An arginine projects from a helix of the anti-sigma factor antagonist of Parabacteroides, placing a positive charge beside a patch of leucine, isoleucine and phenylalanine side chains. A nanobody was modelled against this surface and altered in steps, each applied to the best design so far, the incumbent. Every structure and outcome here comes from computational prediction, and none from an assay.

Target: MEVVIDQKGEETVIKIKGRLDTNTARECEEKVLPVWENPGVKVCVDCSDLEYVSSAGLRLFLILQKMTTAKKGSLRLIGMRNVVRETFSLTGFNALFKIEDVK

Starting nanobody: EVQLVESGGGVVQPGGSLRLSCAASGFTISNSWLYWYRQAAGIERELIASIYEDDFTMYVDSVKGRFTISRDNSENTMYLQMNSLRAEDTGLYYCATLRETYHRSYLVWGQGTLVTVSS

The two are predicted to dock like this:
């Protein structure tokens, strides 16, 4: 699992690569937490190289949403692959996030 | 075998309260994603609340502040406390748990318990 954080204008882009499972989700959380330091943060999570999300990975996404709400920011998810999208659909999570696809 | 059995549904007046139970067997709930869903007539089943490890919880906006999800690990049972009930809360309430393999995830569902909020 690898995470890359880049500032693109007023939006912070977090790209997550590989698998989000118990150990990697905690590692990812620690690396991305500083992004929500300031109020009003605009975050885009690039899921185009995200291969799989386990139960721990789902918790991570909810933490990101909770941090975003607490800071009155915005959060959108892009590039979600079919396996991850299926998991979000199965659990009802797709209704909780702004998910944008590039076709 | 993983099984979930809901109970506690019934008929209640608007503004009233109900407590639903979800008894689990075949697995330990302390390490699992657990969900409450509901299904009104003519509508797709919708997620309303979830709970995970360390009582990490989530609620959809329509129930936030009125419903409380909880669990008792010693009884292997999840609960949904529903307060300030409204007519739109009427429906079948399901509990579910997320199961996963290395490559995929799937839900195991209970049978549902009916909640009717009648004016």
């Amino acid at each position: 699992m690898e995470v890359v954080i880049d500032q693109k204008g007023e939006e912070t882009v977090i790209k997550i690569k590989g698998r989000l499972d118990t150990n990697t989700a905690r590692e990812c959380e620690e690396k991305v937490l500083p992004v929500w330091e300031n109020p009003g943060v605009k975050v885009c999570v690039d899921c185009s190289d995200l291969e799989y999300v386990s139960s721990a990975g789902l918790r991570l996404f909810l933490i990101l949403q909770k941090m975003t709400t607490a800071k009155k920011g915005s959060l959108r998810l892009i590039g979600m692959r079919n396996v991850v999208r299926e998991t979000f659909s199965l659990t009802g999570f797709n209704a909780l996030f702004k998910i944008e696809d590039v076709k | 075998e993983v099984q979930l059995v809901e109970s506690g549904g019934g008929v209640v007046q608007p503004g009233g309260s109900l407590r639903l139970s979800c008894a689990a067997s075949g697995f330990t709930i302390s390490n699992s994603w657990l969900y409450w869903y509901r299904q009104a007539a003519g509508i797709e089943r919708e997620l309303i609340a979830s709970i995970y490890e360390d009582d990490f919880t989530m609620y959809v906006d329509s129930v936030k502040g009125r419903f409380t999800i909880s669990r008792d690990n010693s009884e292997n049972t999840m609960y949904l406390q529903m307060n300030s009930l409204r007519a739109e809360d009427t429906g079948l309430y399901y509990c579910a748990t997320l199961r996963e393999t290395y490559h995929r995830s799937y839900l195991v569902w209970g049978q549902g318990t009916l909640v009717t909020v009648s004016s």

Numbering runs sequentially along each chain, not by an antibody scheme.

The first step put aspartate in place of the binder's Glu53, a CDR2 residue without a steady contact, and arginine in place of CDR3's Tyr102, which lay against target Arg19 and hydrogen-bonded to it through the backbone. Predicted affinity was about the same, and the starting design stayed. Asp53 formed a salt bridge with target Arg59, and Arg102 kept the backbone bond. Any gain may have been offset by lost packing on Arg19 and a lost hydrogen bond from binder Thr101 to target Tyr52.

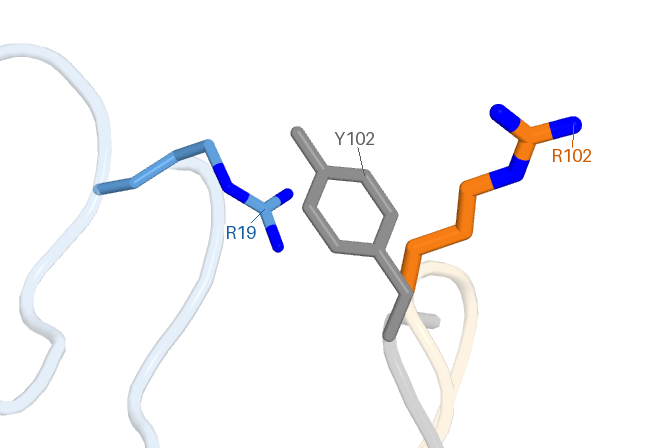
Arginine in place of Tyr102 beside target Arg19, with the old side chain gray, the new one orange and the target blue. Each close-up shows one of several predicted models, with close polar atoms joined by dashes; the text goes by what most predictions agree on, which may be fewer bonds.

Next came isoleucine in place of Phe56, a CDR2 residue resting on target Arg59, Leu62, Ile63 and Lys66, together with glycine in place of Tyr102, the partner of target Arg19. The pair was computed to be favorable and gave a new incumbent. Ile56 kept all those neighbors but Lys66, and Gly102 kept the backbone bond, while binder Thr101 and Ser105 lost hydrogen bonds to target Tyr52. The contacts do not explain the gain, and neither substitution can be credited alone.

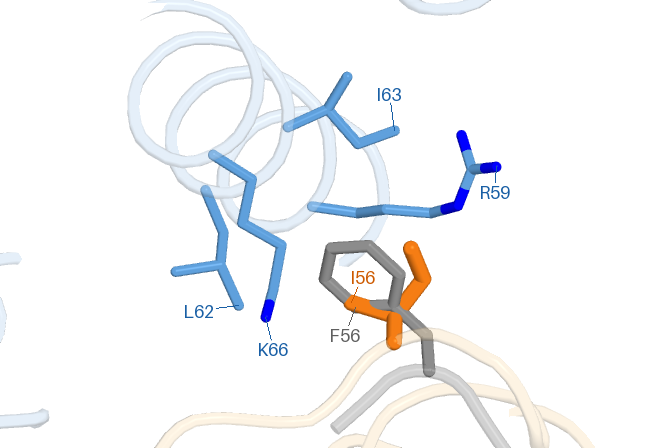
Isoleucine in place of Phe56, with target Arg59, Leu62, Ile63 and Lys66.

Methionine was then tried in place of Gly102, whose backbone bonded to target Arg19. The modelled interaction hardly changed, so glycine remained. Met102 lacked that bond and only grazed target Tyr52, suggesting that the bond contributed little.

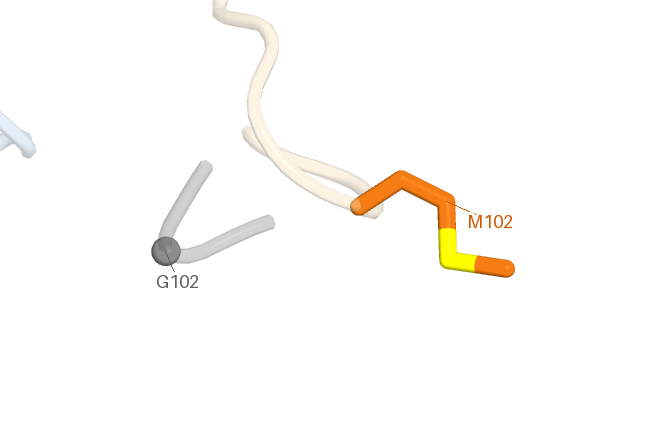
Methionine in place of Gly102, with the old binder laid onto the new pose.

Farther along CDR3, arginine went in place of Tyr106, which only brushed target Leu90. Predicted affinity held level, and the incumbent stood. Arg106 was just as marginal a neighbor of Leu90, probably too peripheral to matter, although binder Glu100 ceased to pack against target Ser55.

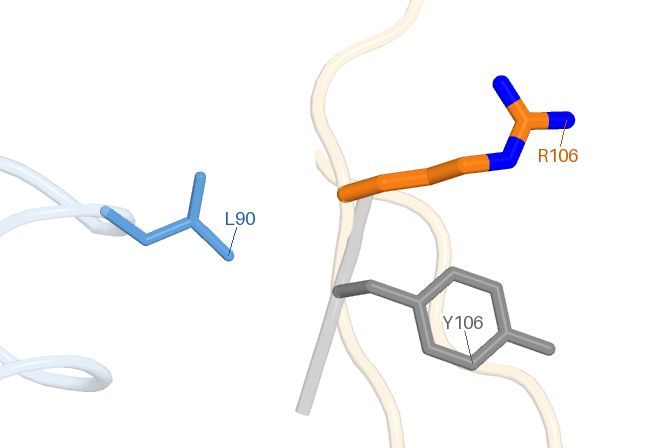
Arginine in place of Tyr106, near target Leu90.

The following step set isoleucine in place of both Gly102, bonded to target Arg19, and His103, in faint contact with target Tyr52 and Val83. This was computed to be neutral and was not kept. Ile102 skimmed target Tyr52 and Ile103 had no steady partner, so the added hydrophobic surface apparently found nowhere to bury itself.

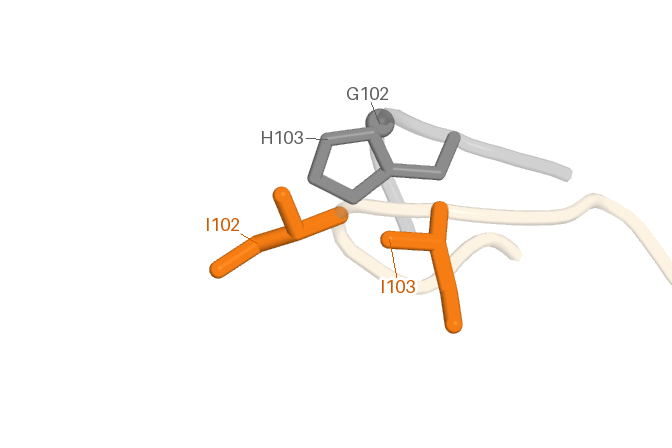
Isoleucines in place of Gly102 and His103, with the old binder superposed on the new pose.

Histidine in place of Tyr106 revisited the glancing contact with target Leu90. Predicted binding was much as before, and tyrosine stayed. His106 made no steady contact, again implying that this position bore little of the interface.

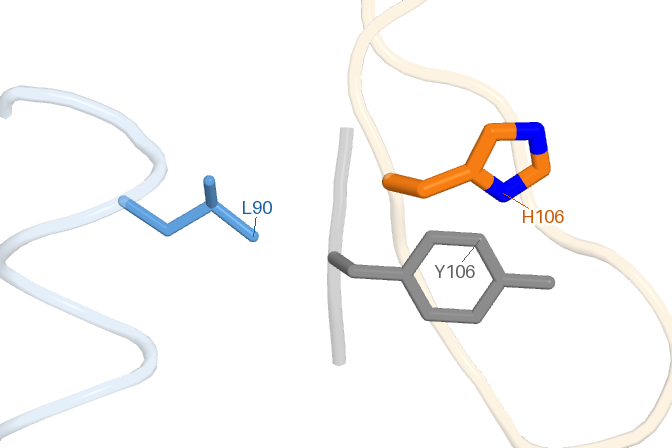
Histidine in place of Tyr106, near target Leu90.

Two acidic residues were then exchanged: tryptophan in place of Glu53, by now salt-bridged to target Arg59, and tyrosine in place of Glu100. The latter, in CDR3, had lain against target Ser54 and Ser55, hydrogen-bonding to both the side chain and backbone of Ser55. Predicted affinity fell sharply, and the incumbent was retained. The variant could not be placed on the target with confidence. Bulky rings probably could not reproduce the carboxylates' polar interactions, though the blame cannot be divided between them.

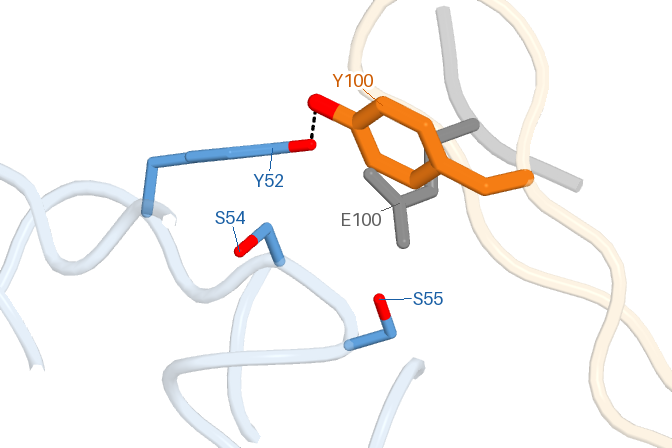
Tyrosine in place of Glu100, with target Tyr52, Ser54 and Ser55.

In CDR2, tyrosine was put in place of Met58, which leaned on target Leu96. The modelled interaction was about as strong, leaving methionine in place. Tyr58 touched target Ala95 and Leu96 only lightly, which suggests that close packing here was dispensable.

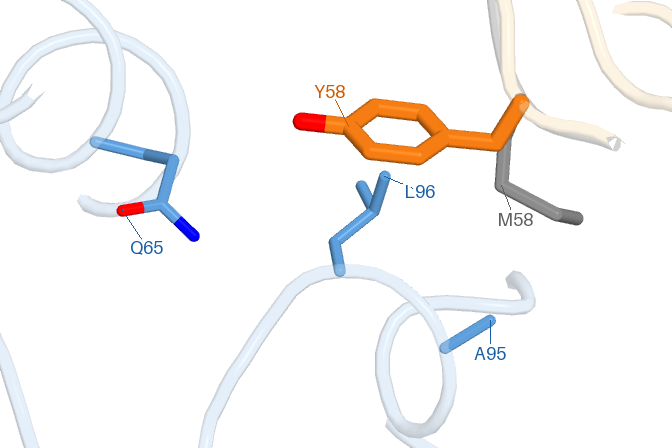
Tyrosine in place of Met58 near target Gln65, Ala95 and Leu96, with the old binder laid onto the new pose.

Leucine was next placed in CDR3 in place of Ser105, which had only slight contact with target Tyr52, Val53, Thr87 and Leu90. The substitution was predicted to strengthen binding greatly, and this design became the incumbent. Leu105 also made only light contacts, with target Ser55, Leu58, Thr87 and Leu90. A nonpolar side chain may better suit the neighborhood of two leucines, but such faint contacts do not account for the size of the gain.

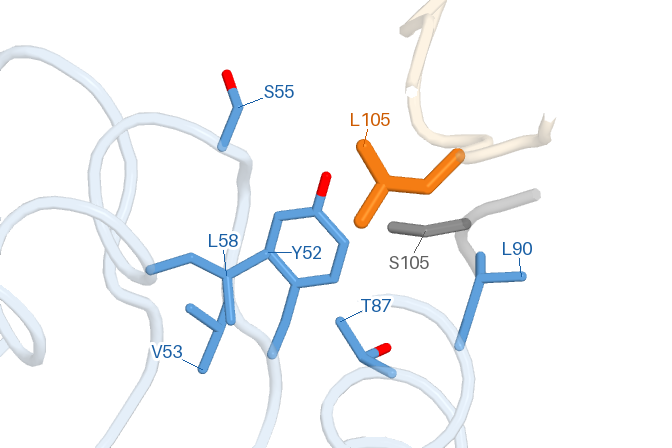
Leucine in place of Ser105, among target Tyr52, Val53, Ser55, Leu58, Thr87 and Leu90.

Glutamine in place of Trp33 was combined with threonine in place of Glu100. The CDR1 tryptophan had covered target Leu58, Arg59, Leu62, Thr91 and Phe93, and the glutamate had bonded to target Ser55. The pair was computed to be unfavorable and was dropped. Gln33 scarcely reached Ser55, Thr100 had no steady contact, and the pose shifted, bringing framework Tyr37 and Leu47 against target Thr91 and Gly92. Loss of the aromatic cover, the hydrogen bonds or both could have been responsible.

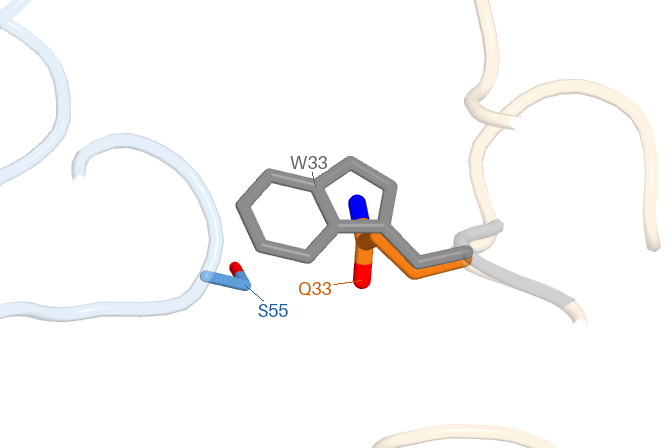
Glutamine in place of Trp33 near target Ser55, with the old binder superposed on the new pose.

Lysine then went in place of Ile56, which at this stage rested on target Leu62 alone. Predicted affinity neither rose nor fell appreciably, so isoleucine stayed. Lys56 lay along target Leu62 and Leu96 and hydrogen-bonded to target Gln65. Its aliphatic stem plausibly stood in for isoleucine.

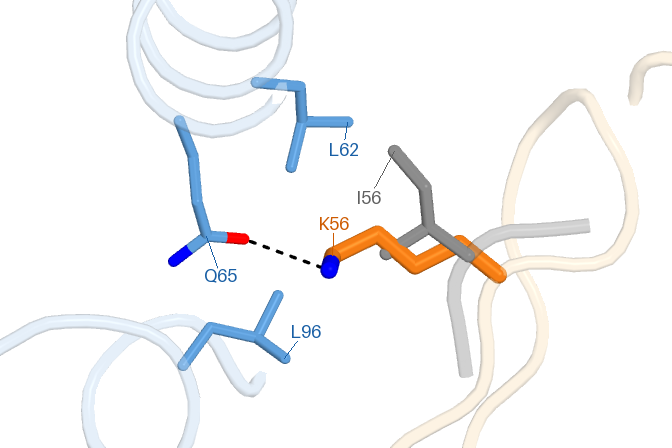
Lysine in place of Ile56, with target Leu62, Gln65 and Leu96.

Another step put tyrosine in place of Trp33, over the patch around target Leu58, and asparagine in place of the binder's Tyr52. That CDR2 tyrosine now sat on target Leu62, Phe93 and Leu96 and hydrogen-bonded to the backbone of target Thr91. The modelled interaction got much weaker, and neither change was kept. No reliable pose emerged. Shrinking both side chains may have uncovered the hydrophobic patch, but neither substitution was tested alone.

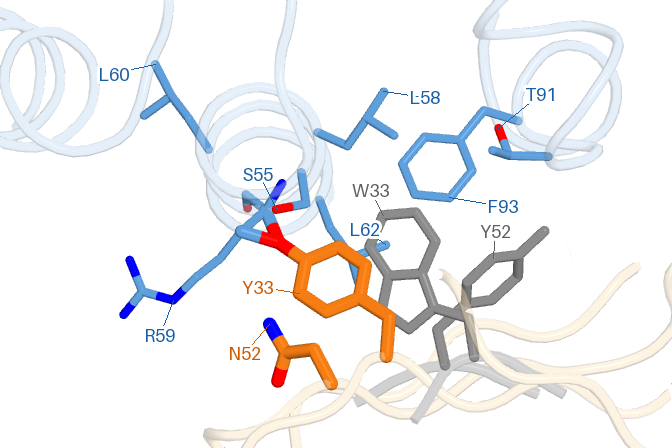
Tyrosine in place of Trp33 and asparagine in place of binder Tyr52, with target residues including Leu58, Arg59, Leu62, Thr91 and Phe93.

Threonine was tried in place of Tyr35, a CDR1 residue that pressed against target Thr91 and hydrogen-bonded to its backbone. This was predicted to weaken binding severely, and the incumbent stood. Thr35 made no steady contact, and in the shifted pose binder Tyr52 lost its hold on target Leu62, Thr91 and Phe93. Framework Tyr37 and Leu47 again moved onto the target. The long reach of tyrosine had probably helped fix the orientation of the whole binder.

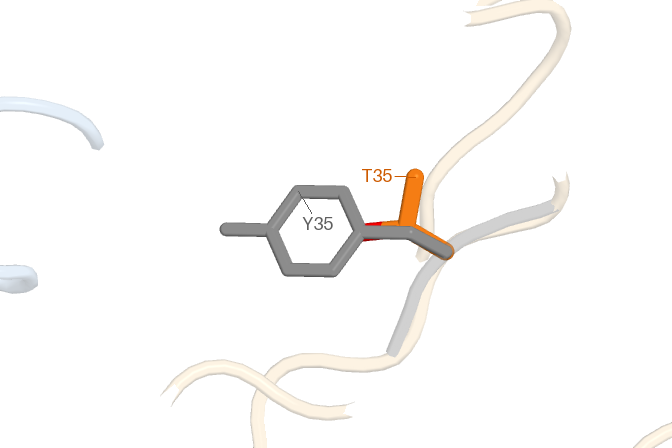
Threonine in place of Tyr35, with the old binder laid onto the new pose.

Phenylalanine in place of Trp33 altered the ring lying on target Leu58, Arg59, Leu62, Thr91 and Phe93. Predicted affinity rose, and the variant took over as incumbent. Phe33 kept all those contacts except Thr91, and the backbone of binder Asn31 gained a hydrogen bond to Arg59. The smaller ring may have let CDR1 settle closer while still covering the patch.

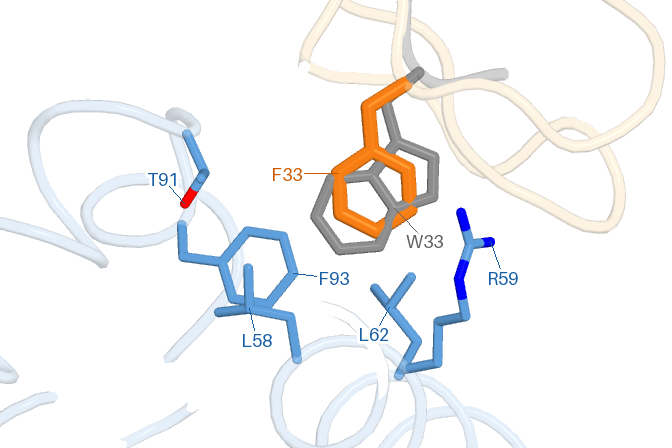
Phenylalanine in place of Trp33, with target Leu58, Arg59, Leu62, Thr91 and Phe93.

CDR2 then received proline in place of Glu53 and tyrosine in place of Asp54. The two acids had lain against target Arg59 and Lys66, respectively, each forming a salt bridge. The modelled interaction got stronger, and both substitutions were carried forward. Pro53 met target Leu62, while Tyr54 spread across target Leu62, Ile63 and Lys66, its backbone hydrogen-bonding to the lysine. Together they probably buried enough nonpolar surface to outweigh the salt bridges, which often contribute little when exposed to water.

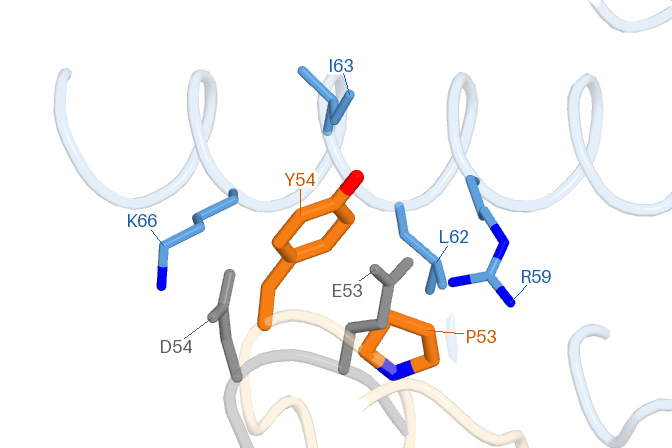
Proline in place of Glu53 and tyrosine in place of Asp54, with target Arg59, Leu62, Ile63 and Lys66.

Arginine was put in place of Gly102, which by then merely skirted target Tyr52. The effect was computed to be neutral, and glycine was kept. Arg102 made the same faint contact, and binder Glu100 lost its packing on target Ser55. As with earlier variants here, the side chain seemed to add little.

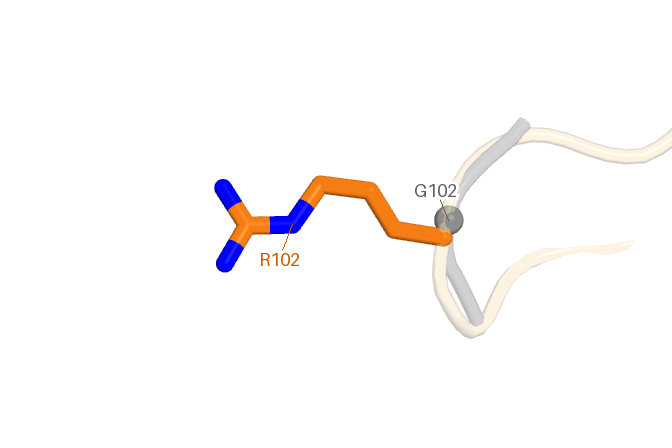
Arginine in place of Gly102 in the binder's CDR3.

The best design overall thus carried Phe33, Pro53, Tyr54, Ile56, Gly102 and Leu105. Its interface was modelled with confidence, and its predicted binding was far stronger than that of the starting nanobody.

Final nanobody: EVQLVESGGGVVQPGGSLRLSCAASGFTISNSFLYWYRQAAGIERELIASIYPYDITMYVDSVKGRFTISRDNSENTMYLQMNSLRAEDTGLYYCATLRETGHRLYLVWGQGTLVTVSS

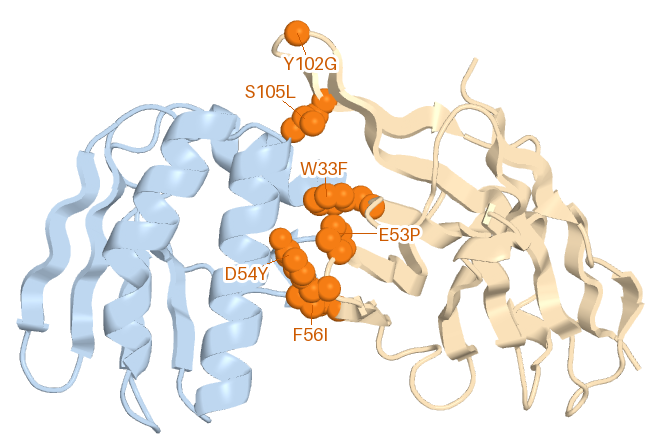
The final complex, with the target pale blue, the binder pale orange and side chains that differ from the start as orange spheres.

The predictions favor a binder that covers the target's hydrophobic patch of Leu58, Leu62, Phe93 and Leu96 and secures its edges with hydrogen bonds. On the binder, that means phenylalanine in preference to tryptophan at 33, and tyrosine at 35 to reach the backbone of target Thr91. Binder Tyr52, which shares that backbone partner, and Glu100, which bonds to target Ser55, also appear worth keeping, although each was changed only in a pair. Leucine is strongly favored over serine at 105, and proline with tyrosine at 53 and 54 over two acids, despite the target's nearby positive charges.

Binder position 56 accepts isoleucine or lysine, and positions 58, 102, 103 and 106 seem tolerant. The predictions disfavor shortening Tyr35 to threonine, changing Trp33 while also putting a small polar residue at 52 or 100, and replacing both Glu53 and Glu100 with bulky aromatics.